Side-chain replacements in a minibinder against a Bacteroidota thioredoxin family protein

The binder covered a helical face of its target, a thioredoxin family protein from a Bacteroidota bacterium, along with a neighbouring strand and nearby loops. This surface mixed hydrophobic side chains with acidic and other polar ones.

Target sequence: MKKGIIILLWIVLMPANSCRTGDPNDAGIFVADADYIQIVLFHLEQRCESCNAVENETLWLLEEEYSEEVLSGELRFIPLNFQTESGKKAARLLRASGQTLFVVKGDSIEDLTSPAFMYASTHPDYYQEALRTVLDKYLE

Starting binder, 72 residues: PLSEYVREFIIFVIERLMRQYVENGEDEEELFDRFMKMANKLGVSDEEGEDFWEEYAPKYEEEFKKEKAERQ

The two are predicted to dock like this:
């Protein structure tokens, strides 16, 4: 049991200069025809509870079962606010017309919008199984 | 050195955990411990992980408290 206040007392020891050194180039950005897997969540500026559930359950699945693929760069989760410039570009490329969840590798697109938004909040295992099935297929 | 994507992924995790903290009243210390476990799997040291948390968690806490207050 450790308190965050104690961590703040040691803040002077942190290397603060590394947190903004790189310009985000393709991190968190959809890349057409990438040879790695992109899980793309299109959401509005104001997220609803179901969007939050989809994000949470996706991150937890990746943490629990796909951390090696995240580390290697084979798999990326890309939540995009499609009201932003980068989100609009990705939405045009993927022909997204609202809140959606896609799994993309190269020119292959799997649309998991229905299981994501139907189940992430109420039956997260159902959503995670649908996602796992597609991820395992694309990793083979 | 962390890849740019792993760095962004770690920041996304902090965002999600702070949303759970603000929206659901979950235990911040448990969320921090979960964050550190995941960050260590991705090659982030304890010190780096604490630095990421200290930089980003308060920003997200403030943002999400504003969002919650605006809904009321």
């Amino acid at each position: 049991m450790k308190k965050g206040i104690i961590i703040l007392l040691w803040i002077v020891l942190m290397p603060a200069n590394s947190c903004r050194t790189g310009d985000p180039n393709d991190a968190g950005i959809f890349v057409a025809d990438a040879d790695y897997i992109q899980i793309v969540l299109f959401h509005l500026e104001q997220r609803c509870e179901s969007c939050n559930a989809v994000e949470n359950e996706t991150l937890w699945l990746l943490e629990e079962e796909y951390s090696e693929e995240v580390l290697s760069g084979e798999l990326r989760f890309i939540p995009l606010n499609f009201q932003t410039e980068s989100g609009k570009k990705a939405a045009r490329l993927l022909r997204a017309s609202g809140q959606t969840l896609f799994v993309v590798k190269g020119d292959s697109i799997e649309d998991l919008t229905s299981p994501a938004f139907m189940y992430a909040s109420t039956h997260p295992d159902y959503y995670q199984e649908a996602l796992r099935t597609v991820l395992d297929k694309y990793l083979e | 050195p962390l890849s740019e994507y792993v760095r962004e992924f770690i920041i996304f995790v902090i965002e999600r955990l702070m949303r759970q903290y603000v929206e659901n009243g979950e235990d911040e210390e448990e969320l921090f411990d979960r964050f550190m476990k995941m960050a260590n799997k991705l090659g982030v040291s304890d010190e780096e992980g604490e630095d990421f948390w200290e930089e980003y968690a308060p920003k997200y806490e403030e943002e999400f408290k504003k969002e919650k207050a605006e809904r009321q």

All structures and effects described here were computed, and none was measured. Each variant was made from the best design so far, called the reference, and compared with it.

The first variant changed binder Arg34 to Glu. In the second helix, the arginine had rested on target Trp60 and formed salt bridges with Glu63 and Glu64. Predicted binding deteriorated sharply, and no reliable pose emerged. Reversing the charge probably turned attraction to this acidic patch into repulsion.

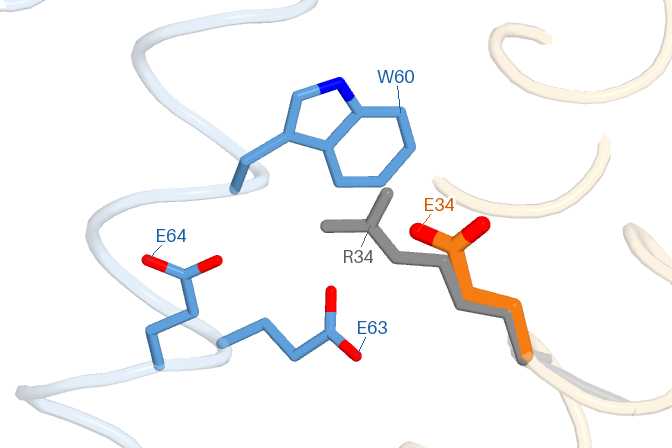
Arg34 to Glu, overlaid on the earlier pose by target Trp60, Glu63 and Glu64, with the old side chain gray, the new one orange and target residues blue. Here and below, any dashes link polar atoms that lie close in one sampled model; the discussion ignores those that don't recur across predictions.

Binder Glu70, in the third helix, had no steady contact with the target. With Glu70 to Ala, the binder was predicted to bind about as before. The pose shifted and binder Lys41 gained a salt bridge to target Glu63, but the alanine itself made no lasting contact. The starting design remained the reference.

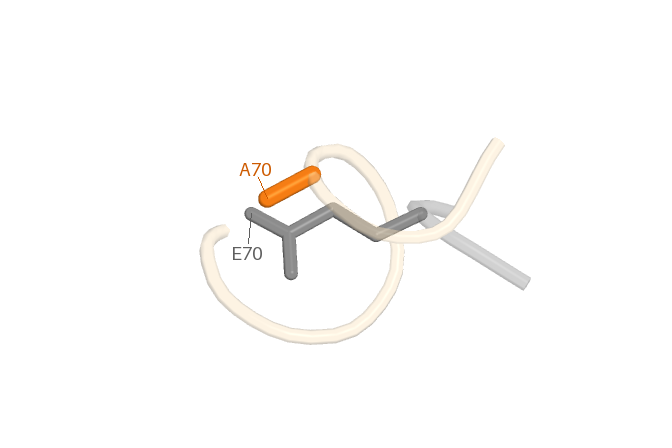
Glu70 to Ala, with no target residue close enough to be drawn.

Binder Tyr5, in the first helix, lay against target Arg76 and hydrogen-bonded to the backbone of Phe77. The predicted outcome for Tyr5 to Leu was a large loss. The complex could not be modelled with confidence. Leucine had neither the ring nor the hydroxyl that likely secured this helix to the target's strand.

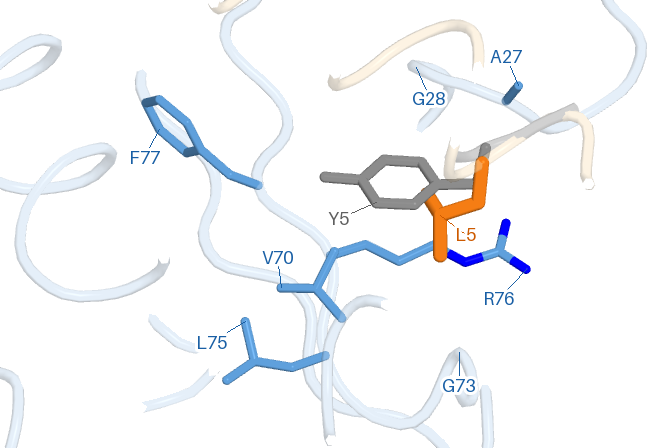
Tyr5 to Leu, overlaid on the earlier pose near target Val70, Arg76 and Phe77.

Tyr5 to Phe kept the ring at that same strand contact and removed only the hydroxyl. This binder was expected to bind less avidly than the reference. Its pose was also uncertain, though the loss was smaller than with leucine, suggesting that ring and hydroxyl both contributed.

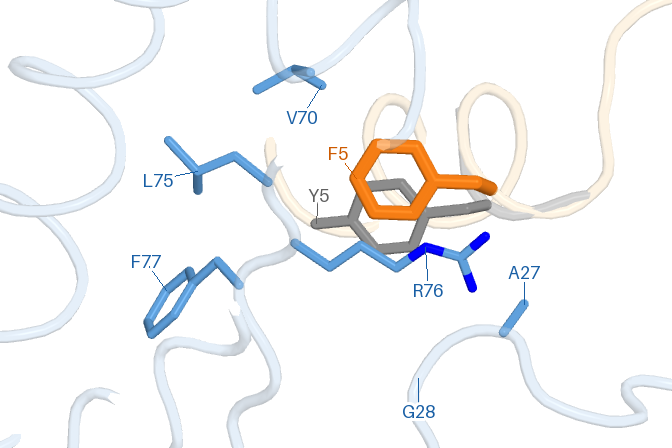
Tyr5 to Phe, overlaid on the earlier pose near target Leu75, Arg76 and Phe77.

Gln20 to Asn shortened a first-helix binder residue that had only grazed target Asn56 and Trp60. Predicted binding improved greatly, and this variant became the reference. Asn20 hydrogen-bonded to Asn56, and in the shifted pose binder Lys41 packed against target Glu63 and formed a salt bridge with it. The shorter side chain apparently placed its amide better.

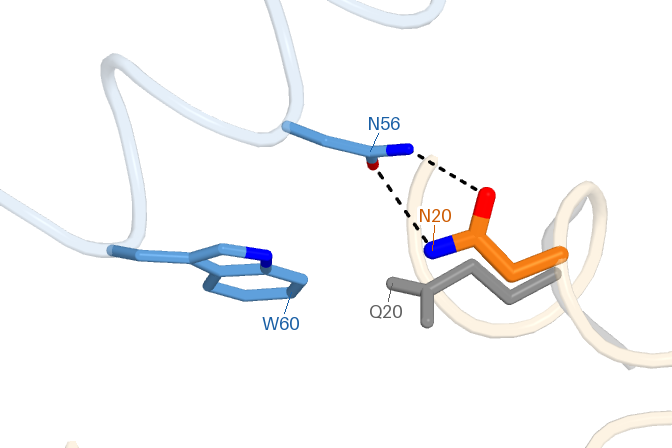
Gln20 to Asn beside target Asn56 and Trp60.

Binder Glu8, in the first helix, touched Ala27 in a target loop. With Glu8 to Leu, the modelled binder held the target less avidly. Leucine still touched Ala27, but the pose moved. Binder Val6 met target Leu71, while binder Arg16 stopped packing on target Asn52 and binder Arg19 drew away from the like-charged target Arg47. These mixed changes offered no clear cause.

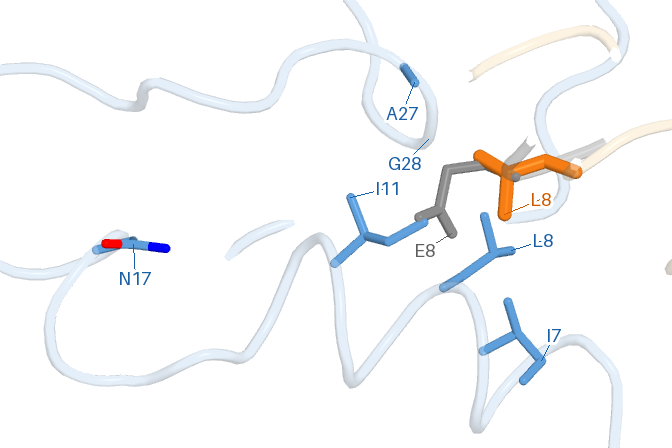
Glu8 to Leu near target Ala27 and Gly28.

Glu15 to Asp shortened a first-helix binder side chain that had just brushed target Arg47. The computed outcome was a large loss. Aspartate made no steady contact, although binder Val6 gained one with target Leu71. Reduced reach toward the arginine may have mattered, but so faint a contact hardly explained the size of the effect.

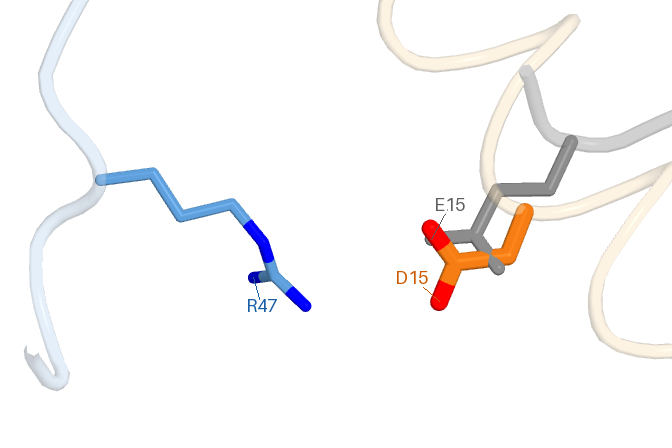
Glu15 to Asp beside target Arg47.

Phe9 to Gly removed a first-helix binder ring that had packed against target Leu59 and Val70. This binder was expected to bind far less avidly, and it had no dependable pose. Glycine presumably left the hydrophobic patch uncovered and may also have loosened the helix.

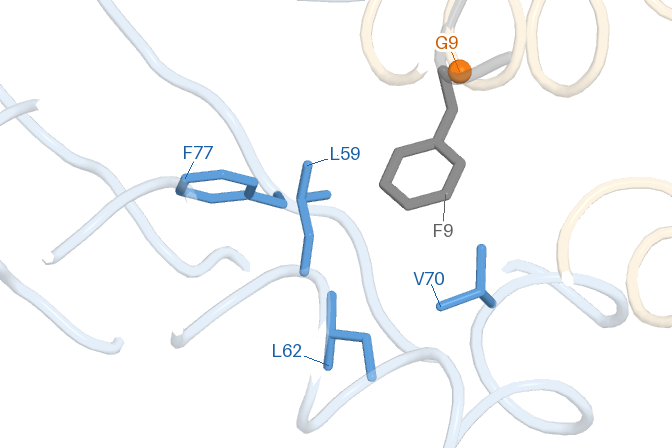
Phe9 to Gly, overlaid on the earlier pose among target Leu59, Leu62, Val70 and Phe77.

Glu8 to Asn returned to the binder position touching target Ala27. Predicted binding improved, and the replacement joined Asn20 in the reference. The contact with Ala27 persisted, with no new one to explain the gain. Taken with the leucine result, this suggested that the loop suited a small, neutral, polar neighbour.

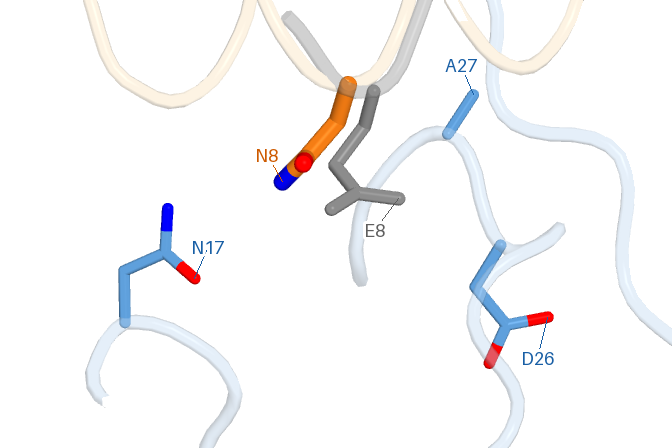
Glu8 to Asn near target Asn17, Asp26 and Ala27.

Binder Leu42, in the second helix, packed against target Ser67, Val70 and Leu71. With Leu42 to Pro, the binder was predicted to bind much less avidly. No trustworthy pose was found. Proline, which lacks a backbone amide hydrogen, probably disturbed the helix while also giving up leucine's hydrophobic reach.

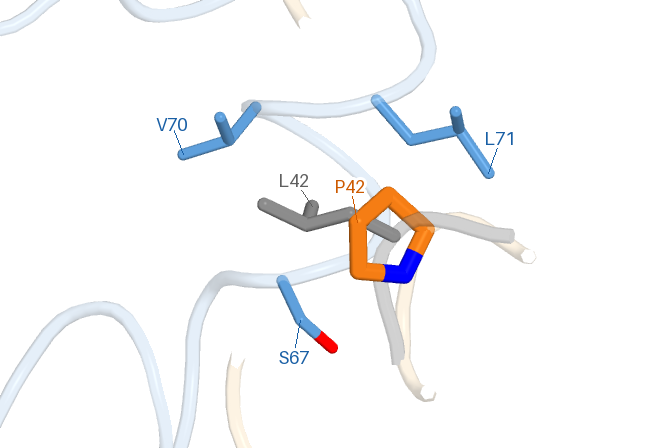
Leu42 to Pro, overlaid on the earlier pose by target Ser67, Val70 and Leu71.

In this reference, binder Tyr5 touched target Ala27 as well as Arg76 and still bonded to the Phe77 backbone. The predicted outcome for Tyr5 to Asn was a heavy loss. In a shifted pose, Asn5 stayed against Arg76 but bonded to the backbone of target Val70 and Leu75, and binder Asn8 bonded to that of Ala27. The new bonds evidently could not replace tyrosine's ring and its link to Phe77.

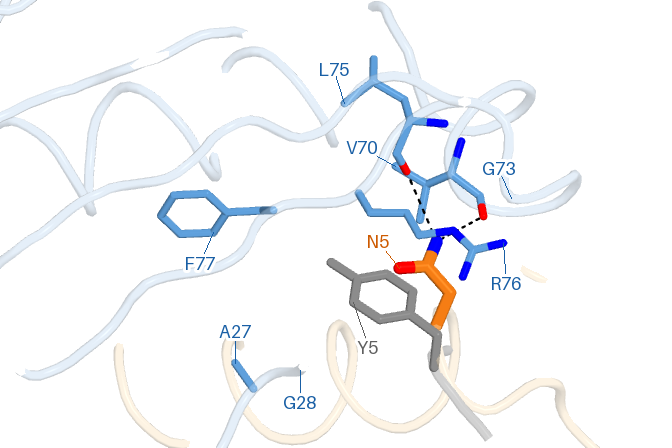
Tyr5 to Asn near target Val70, Leu75, Arg76 and Phe77.

Phe12 to Ile replaced a first-helix binder ring that spanned target Ala27, Glu55, Leu59, Phe77 and Pro79. This binder was expected to bind far less avidly than the reference. Isoleucine kept Leu59, Phe77 and Pro79 but missed Ala27 and Glu55. As the pose shifted, binder Tyr5 traded its Phe77 bond for contacts with target Ser72 and Gly73, and binder Arg16 lost its hydrogen bond to target Asn56. The smaller, branched side chain likely filled the site too poorly to hold the helix in place.

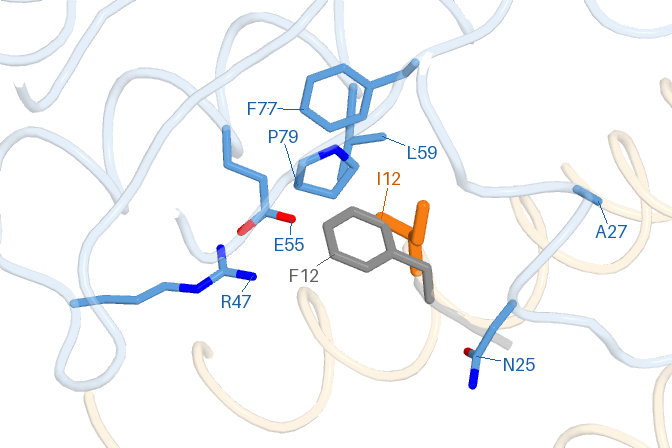
Phe12 to Ile among target Ala27, Glu55, Leu59, Phe77 and Pro79.

Arg19 to Trp removed a positive charge in the binder's first helix that sat close to target Arg47. Predicted binding deteriorated steeply. Tryptophan packed on target Asn52, but the pose moved, and target Asn56 lost both its packing with binder Arg16 and its hydrogen bond with binder Asn20. Disruption of these contacts by the bulky ring plausibly outweighed any relief of repulsion.

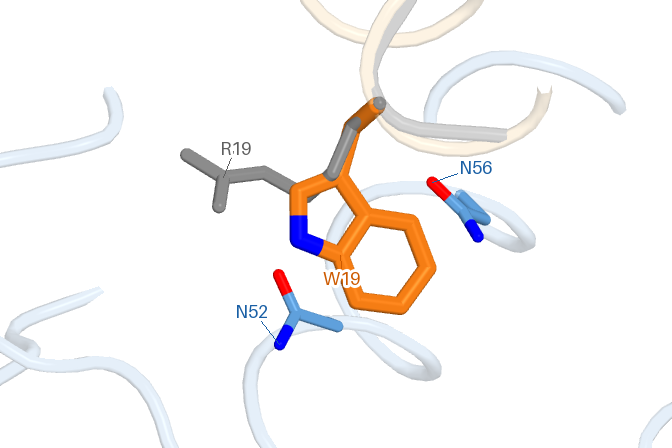
Arg19 to Trp, with the old binder overlaid on the new pose, near target Asn52 and Asn56.

Binder Met38, in the second helix, lay against target Leu59 and Glu63. With Met38 to His, the binder was predicted to bind much less avidly, and its placement became uncertain. A rigid, polar ring probably could not fit against Leu59 as flexible methionine had.

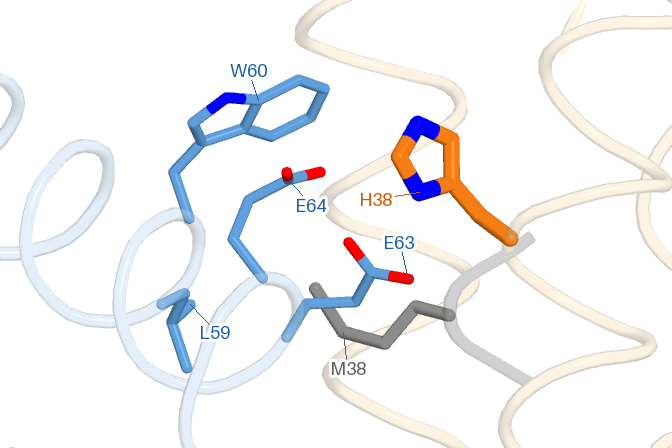
Met38 to His near target Leu59, Trp60, Glu63 and Glu64.

Leu17 to Glu put a charge where the binder's first helix had packed on target Trp60. The computed outcome was a large loss. Glutamate scarcely reached Trp60, and the pose shifted. Binder Tyr5 gave up its Phe77 bond for target Ser72 and Gly73, while binder Phe12 left target Glu55 and binder Val13 left target Leu59. A carboxylate was likely a poor partner for the indole face on an already acidic helix.

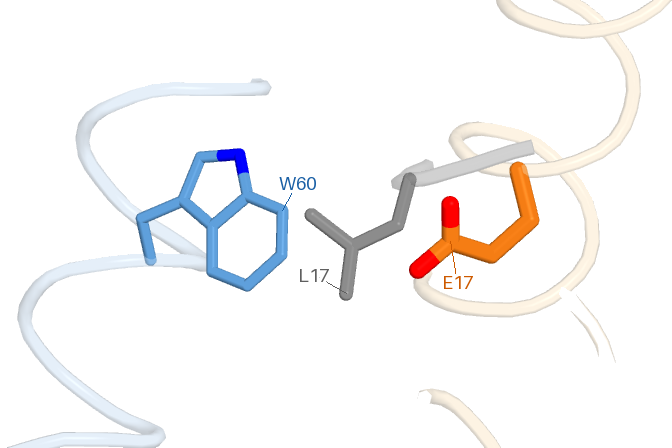
Leu17 to Glu beside target Trp60.

Tyr5 to Gln placed a flexible amide where the binder's tyrosine had met target Ala27, Arg76 and the Phe77 backbone. This binder was expected to bind far less avidly, and no credible pose was obtained. As with asparagine, hydrogen-bonding ability without the ring seemed insufficient.

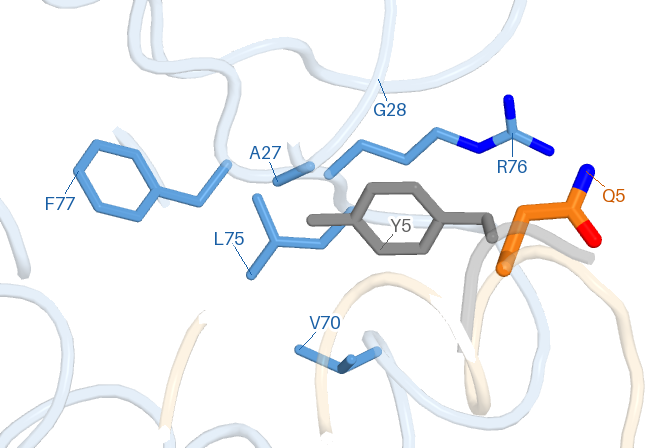
Tyr5 to Gln, overlaid on the earlier pose near target Ala27, Arg76 and Phe77.

The best design overall carried Gln20 to Asn and Glu8 to Asn. Its predicted binding was far better than that of the starting design, and its interface was modelled with confidence.

Final binder: PLSEYVRNFIIFVIERLMRNYVENGEDEEELFDRFMKMANKLGVSDEEGEDFWEEYAPKYEEEFKKEKAERQ

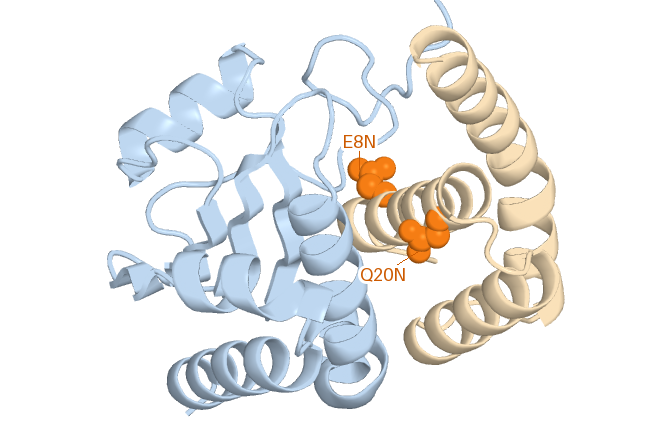
The final complex, with the target pale blue, the binder pale orange and side chains that differ from the start as orange spheres.

The predictions favored a hydrophobic core supplied by the binder's first two helices: phenylalanine at 9 and 12 over target Leu59 and its neighbours, leucine at 17 against Trp60, methionine at 38 beside Leu59, and leucine at 42 against Val70 and Leu71. At binder position 5, tyrosine was preferred to every alternative tried, apparently for both its ring and its bond to the target's Phe77 backbone.

Around that core, the predictions favored asparagine at binder position 20 to bond with target Asn56, asparagine at 8 beside Ala27, and glutamate over aspartate at 15, where it bonded to target Asn25 in the final model. Positive side chains suited the acidic helix. Binder Arg16 and Lys41, neither of which was varied, paired with target Glu55 and Glu63, and arginine was preferred to glutamate at 34, though it finally only packed on Trp60. The changes to avoid were acids facing the Trp60 region, smaller or more polar core residues, glycine or proline at helical contacts, leucine at 8 and a bulky ring at 19.